Mutating a nanobody against a response regulator domain

The target was a response regulatory domain-containing protein from Actinomycetaceae.

Target sequence: MTEHNAGAENTEKDAVRILLYSDNRNVRREVIDSLGVRLGANMPKISWTEAATWQGAELKVREGKFDLMILDAEASKLGGIGLGMKIRDEINPDIPYIVLIARPQDEWLARVAKPAAVLSCPVNPRELAVTVREVLKKH

Starting nanobody, numbered sequentially along the chain: QVQLQESGGGLVQPGGSLRLSCAASGDISGAYLLGWYRQSPGKQRELVATILRNGERQHVYSVKGRFTISRENAKNAWYLQMNSLKPEDTGVYYCHAIDSSSGNSWGQGTQVTVSS

Predicted starting complex, target first:
């Protein structure tokens, strides 16, 4: 007779904290929906923080802690490539980031910024999930 | 908004040299990336070279060894030295900058023609 339920109660400390930067609500929704609640059966829950502006994203990085950033290169003003460089140079060099690009020819520019990965929009859910898991394993 | 103006384009024979300059209306010392793009007739604009805030330079393979990007923060300018020019280098060259105050800034372009 096993009377103890070791029910997992996830705390905010155990969550994977992901910053998602895009000024496009549809891009943000697609990314969140693609990853779901967890990255896998034995993975922690995802704690999302969304930012629609680079100033908002920067403030959130200064105020909080993140395990990963997902940055849309197409975001207006300072796109995800520029924001990734800014955060690494000025705030926290240790947060890995994934850059989302719209055109294949932009991959070269994205790679100059040395992100952990570059993915094309519209995101493929399986590719995104695999990429996120791989990036988090290395960090 | 930082305004960018290219100069130094022109007509040159194959094997010749040109130096492109980009003058910025404001301080570029904090820019995360300064770059040069080009657009050949009938093609999309393509990246040619970049120089990062930390001084790291990158050049596309087709120009490596022939083109060199450089920057002069005191003059709010950066340059593309183009040596051993080939007809396929013909196009409109645009300077580009990424910084937090202006975001992405582009020049109006300068024509480079390499004619055999």
């Amino acid at each position: 007779m096993t009377e103890h339920n070791a029910g997992a109660e996830n705390t905010e400390k155990d969550a994977v904290r992901i910053l998602l930067y895009s000024d496009n609500r549809n891009v943000r929704r697609e990314v969140i929906d693609s990853l779901g609640v967890r990255l896998g059966a034995n993975m922690p829950k995802i704690s999302w923080t969304e930012a629609a502006t680079w100033q908002g994203a920067e403030l959130k990085v200064r105020e909080g802690k993140f395990d990963l950033m997902i940055l849309d290169a197409e975001a207006s003003k300072l796109g995800g490539i520029g924001l990734g460089m800014k955060i690494r140079d000025e705030i926290n060099p240790d947060i890995p980031y994934i850059v989302l690009i719209a055109r294949p020819q932009d991959e070269w520019l994205a790679r100059v910024a040395k992100p952990a990965a570059v993915l094309s929009c519209p995101v493929n859910p399986r590719e995104l999930a695999v990429t996120v898991r791989e990036v988090l394993k290395k960090h | 908004q930082v305004q960018l103006q290219e100069s130094g384009g022109g007509l040159v024979q194959p094997g010749g040299s040109l130096r492109l300059s980009c003058a910025a209306s404001g301080d570029i010392s904090g820019a995360y990336l300064l770059g040069w793009y080009r657009q050949s007739p009938g093609k999309q604009r393509e990246l040619v070279a970049t120089i990062l805030r930390n001084g790291e330079r990158q050049h596309v393979y087709s120009v490596k060894g022939r083109f060199t990007i450089s920057r002069e923060n005191a003059k709010n300018a950066w340059y593309l030295q183009m040596n051993s020019l080939k007809p396929e280098d013909t196009g409109v060259y645009y300077c580009h900058a990424i910084d937090s105050s202006s975001g992405n800034s582009w020049g109006q372009g300068t024509q480079v023609t390499v004619s055999s």

Every statement about binding is a prediction drawn from a modeled interface, with structures and outcomes alike computed rather than measured.

The first mutant had leucine in place of Asp99, in the nanobody's CDR3, and it was a much poorer predicted binder. The aspartate had only grazed the target's Leu78, yet with leucine the nanobody could not be placed reliably. So light a contact did not explain the loss.

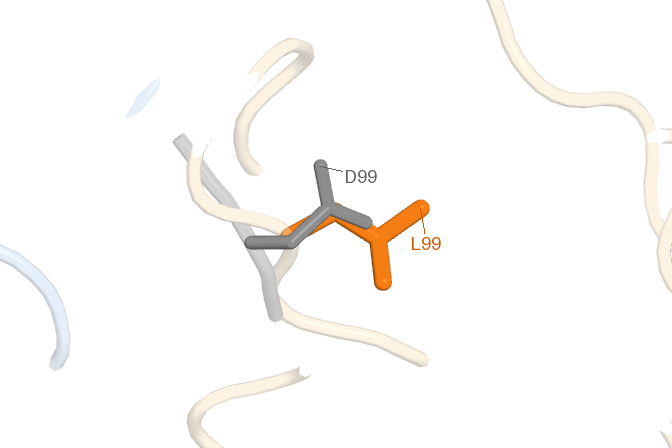
Leucine (orange) in place of Asp99 (gray), with no target residue (blue in the close-ups) near enough to be drawn. Here and below, any dashes link polar atoms that lie close in one sampled model; some don't hold up in repeat predictions, and the text doesn't count them.

With valine in place of Gly103, also in CDR3, predicted affinity decreased sharply. The glycine had brushed the target's loop residues Lys77 and Leu78, and the mutant gave no convincing complex. Perhaps a branched side chain lacked room there.

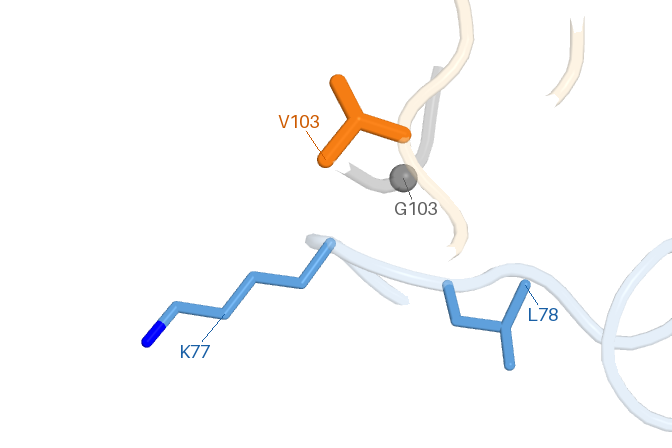
Valine in place of Gly103, beside target Lys77 and Leu78.

Asparagine in place of Gln58, in CDR2, made a much better predicted binder. Both amides rested against Trp108 and Val112 on a target helix, and elsewhere the nanobody's Asn104 gained a hydrogen bond to the backbone of target Lys77. Being one carbon shorter, asparagine may have let the surfaces settle together more comfortably. This mutant replaced the starting design as the template for further mutations.

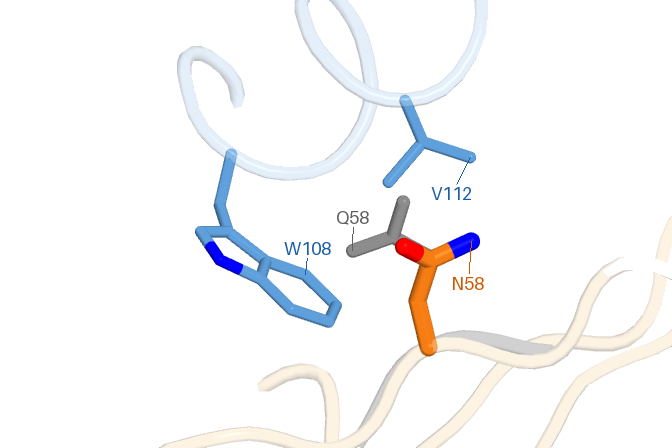
Asparagine in place of Gln58, with target Trp108 and Val112.

The next mutant combined lysine in place of Arg57 in CDR2 with phenylalanine in place of Ile98 and glycine in place of Asp99 in CDR3. It was far less likely to bind, by the model. In the template, Arg57 had no lasting contact, Ile98 lay against target Met85, and Asp99 skimmed target Leu78. The ring may have crowded the methionine, or glycine loosened the loop, but the mutant's placement was uncertain and no single mutation could be blamed.

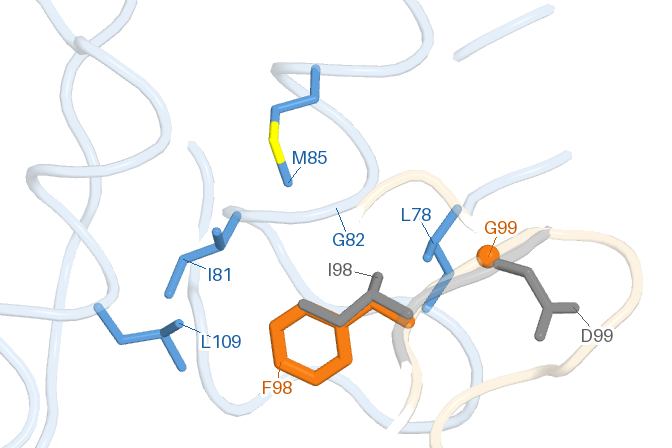
Phenylalanine in place of Ile98 and glycine in place of Asp99, near target Leu78, Ile81 and Met85.

Isoleucine in place of Leu33, proline in place of Glu56 and serine in place of Asn104, one in each CDR, were together predicted to be very harmful. Isoleucine kept the hydrophobic contacts with target Met85 and Leu109. However, proline gave up the salt bridge to target Lys114, and serine lost the hydrogen bonds to the target backbone at Lys77 and Leu78. The nanobody's Tyr32 also stopped leaning on target Glu90. These losses may have outweighed new contacts from its Leu52 to target Met85 and from its Gly103 backbone to that of target Lys77.

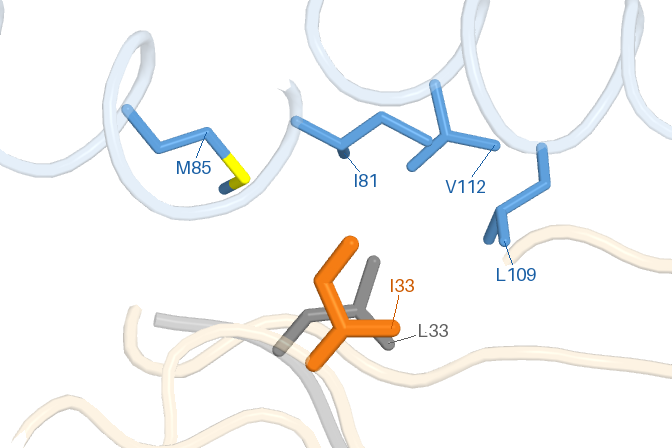
Isoleucine in place of Leu33, among target Ile81, Met85, Leu109 and Val112.

A mutant with tyrosine in place of Gly103 was expected to be a much weaker binder. Glycine's light touch on target Lys77 and Leu78 gave way to an unresolved binding mode. As with valine, the loop may have needed glycine's small size or backbone freedom.

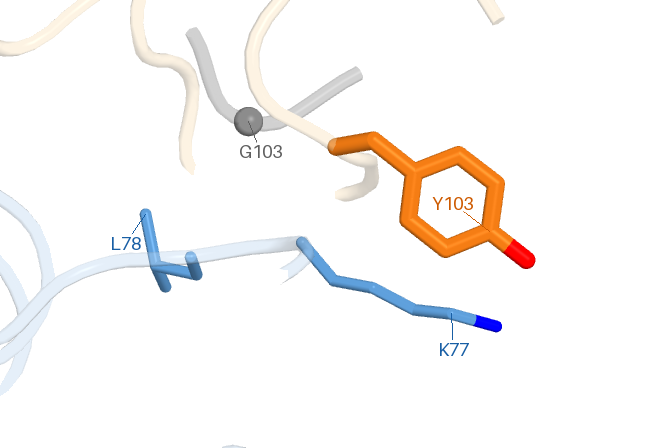
Tyrosine in place of Gly103, beside target Lys77 and Leu78.

Then came aspartate in place of Thr50 and tryptophan in place of Leu52, both in CDR2, with alanine in place of Ser100 in CDR3. Predicted affinity decreased steeply, and no dependable complex emerged. Thr50 had skimmed the target's Trp108, Leu109 and Val112, Leu52 had rested on that valine, and Ser100 had met target Trp54 and Lys86. A charge and a bulky ring plausibly suited the hydrophobic helix face badly, though neither was tested alone.

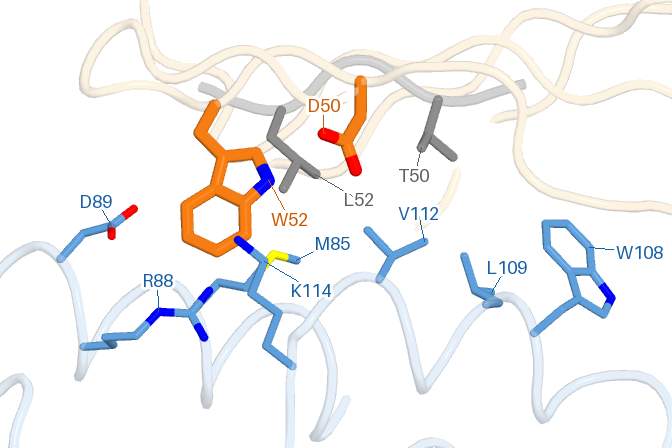
Tryptophan in place of Leu52 and aspartate in place of Thr50, near target Met85, Trp108, Leu109 and Val112.

Valine in place of Ser100 gave a poorer predicted binder. It sat against target Trp54 and Lys86 just as serine had, so the contacts offered no clear explanation. A polar side chain may have been the better neighbor for the charged lysine.

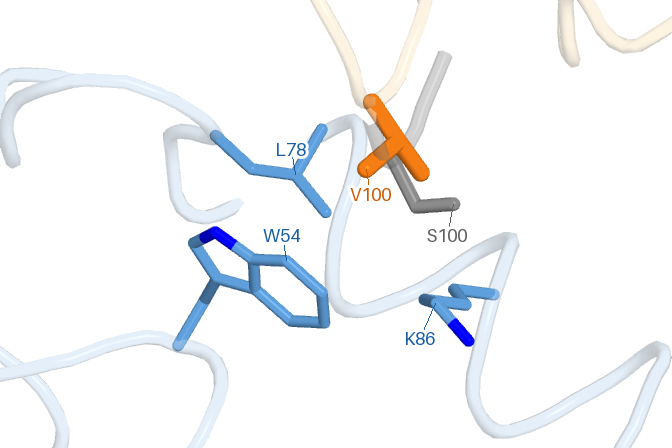
Valine in place of Ser100, with target Trp54, Leu78 and Lys86.

Aspartate in place of Glu56 was predicted to be harmless but no improvement, so the template stayed. The shorter acid kept the salt bridge to target Lys114, suggesting that either length would serve. The nanobody's Asn104 lost its added hydrogen bond to target Lys77, apparently at little cost.

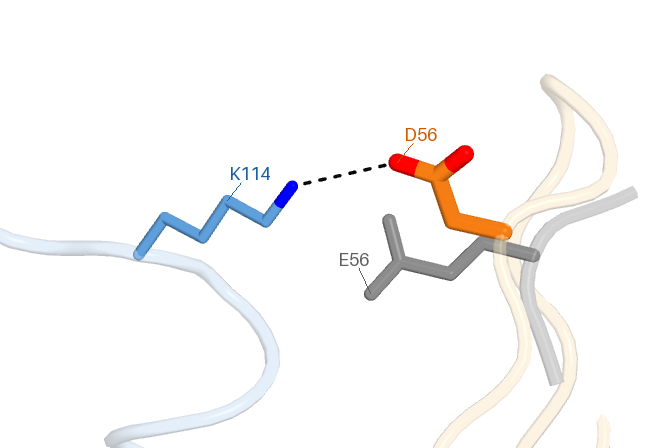
Aspartate in place of Glu56, with target Lys114.

With serine in place of Glu56, leucine in place of His59 in CDR2 and valine in place of Gly103, the model judged binding far less likely. It found no trustworthy arrangement for the pair. Serine removed the charge that had paired with target Lys114, whereas His59 had only grazed target Trp108. The valine had already been very harmful alone in the predictions and could have accounted for the drop.

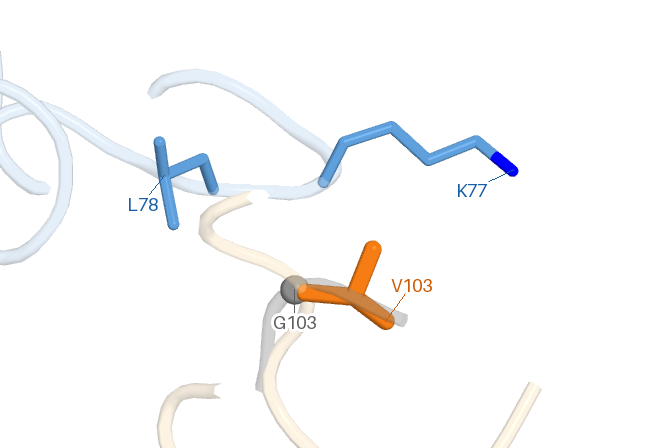
Valine in place of Gly103, laid onto the template's pose beside target Lys77 and Leu78.

Aspartate in place of Leu33, serine in place of Asn58 and tyrosine in place of His59 produced a much poorer predicted binder. The original residues had all faced the target's hydrophobic surface: Leu33 at Met85 and Leu109, Asn58 at Trp108 and Val112, and His59 faintly at Trp108. The mutant's contacts could not be established. Burying a charge at position 33 was a likely cost, although the other mutations may have contributed.

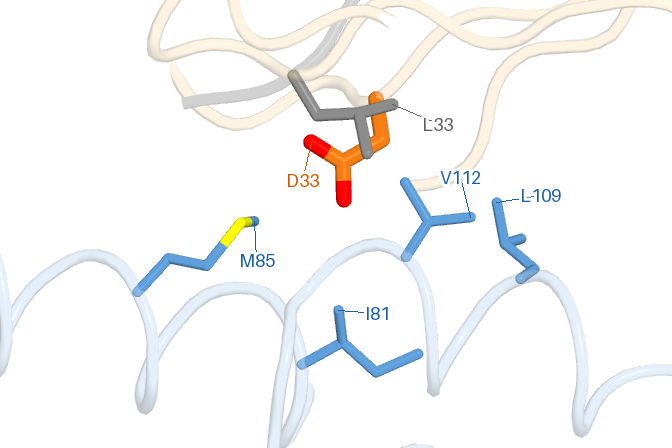
Aspartate in place of Leu33, among target Ile81, Met85, Leu109 and Val112.

Leucine in place of Gly103 was predicted to be strongly harmful. Where glycine had sat lightly beside target Lys77 and Leu78, leucine left the complex poorly defined. Valine, tyrosine and leucine had now fared alike, which suggested little tolerance for bulk in this part of CDR3.

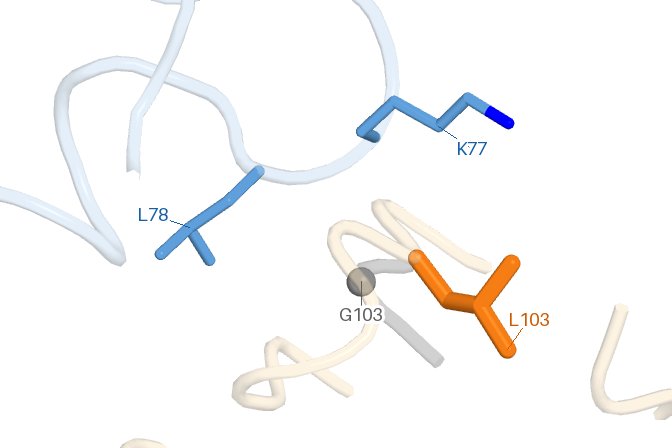
Leucine in place of Gly103, beside target Lys77 and Leu78.

With serine in place of Thr50, the nanobody was expected to be a far weaker binder. Threonine had brushed target Trp108, Leu109 and Val112, but serine reached only the valine, and the nanobody's Asn104 lost a hydrogen bond to target Lys77. Since that bond had seemed dispensable earlier, the missing methyl group was the likelier cause. It may have filled a small gap or steadied CDR2.

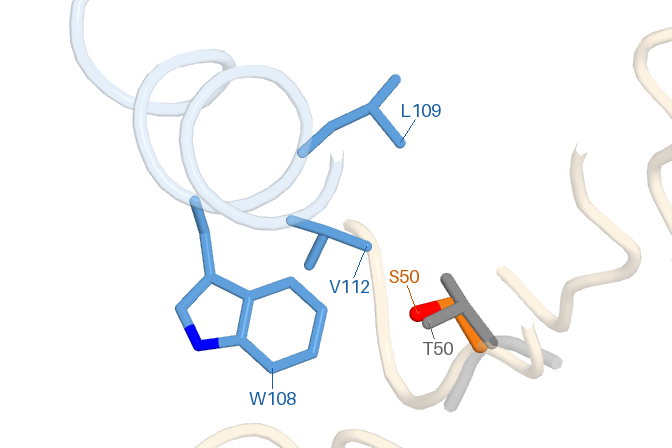
Serine in place of Thr50, with target Trp108, Leu109 and Val112.

Another mutant carried threonine in place of Asp99 and glutamate in place of both Ser100 and Ser101, all in CDR3. Predicted affinity increased, and it became the template. Glu100 kept serine's contact with target Trp54 and formed a salt bridge with target Lys86. Thr99 only grazed target Leu78, as aspartate had, position 101 still had no stable partner, and Asn104 lost a hydrogen bond to target Lys77. The new charge pair was the most plausible source of the gain, but no mutant isolated it.

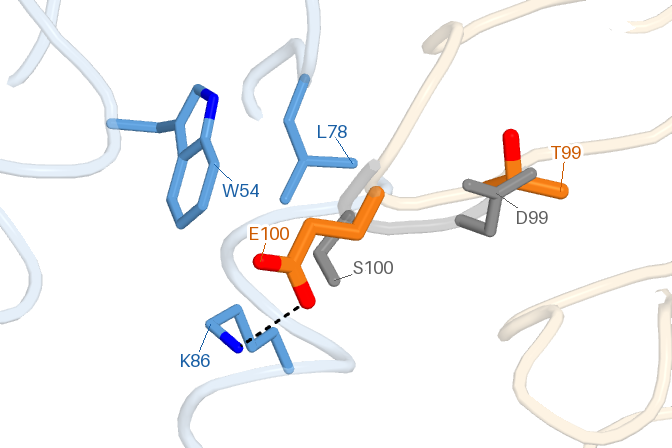
Glutamate in place of Ser100 and threonine in place of Asp99, with target Trp54, Leu78 and Lys86.

On that template, methionine in place of both Leu33 and Asn58, with aspartate in place of Glu100, made a much poorer predicted binder. Leu33 had met target Met85 and Leu109, Asn58 target Trp108 and Val112, and Glu100 target Trp54 and Lys86, but the mutant could not be positioned with any certainty. The flexible methionines may have fitted poorly, or the shorter acid may have fallen short of the lysine.

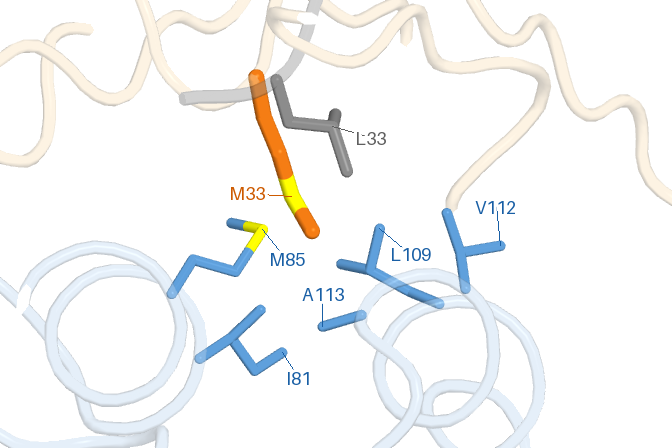
Methionine in place of Leu33, near target Ile81, Met85, Leu109 and Val112.

The best design overall carried asparagine in place of Gln58, threonine in place of Asp99, and glutamate in place of Ser100 and Ser101. It was a far better predicted binder than the start, and its interface was modeled with confidence.

Final sequence: QVQLQESGGGLVQPGGSLRLSCAASGDISGAYLLGWYRQSPGKQRELVATILRNGERNHVYSVKGRFTISRENAKNAWYLQMNSLKPEDTGVYYCHAITEESGNSWGQGTQVTVSS

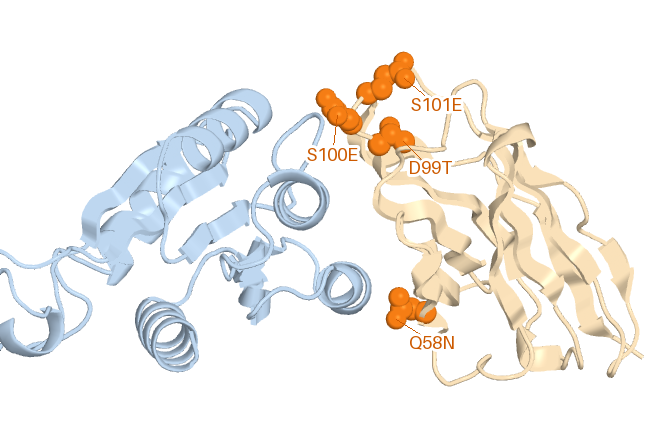
The final complex, with the target pale blue, the nanobody pale orange and the mutated side chains as orange spheres.

What, then, did this target want from a binder? The predictions favored close cover for its hydrophobic Met85, Trp108, Leu109 and Val112, supplied by the nanobody's Leu33, framework Leu47, Leu52 and the short amide of Asn58, with threonine preferred to serine at 50. Around that patch they favored complementary polar groups: Tyr32 hydrogen bonding to target Lys86 and Glu90, Arg53 pairing with target Glu90, either acid at 56 for target Lys114, and Glu100 lying against target Trp54 while reaching Lys86.

The predictions argued against bulk in place of the nanobody's Gly103, leucine at 99, valine at 100 and, less certainly, acids at 33 or 50 facing the hydrophobic patch. They also favored caution with residues that hardly met the target, since single mutations at 50, 99 and 103 all brought large losses in predicted affinity.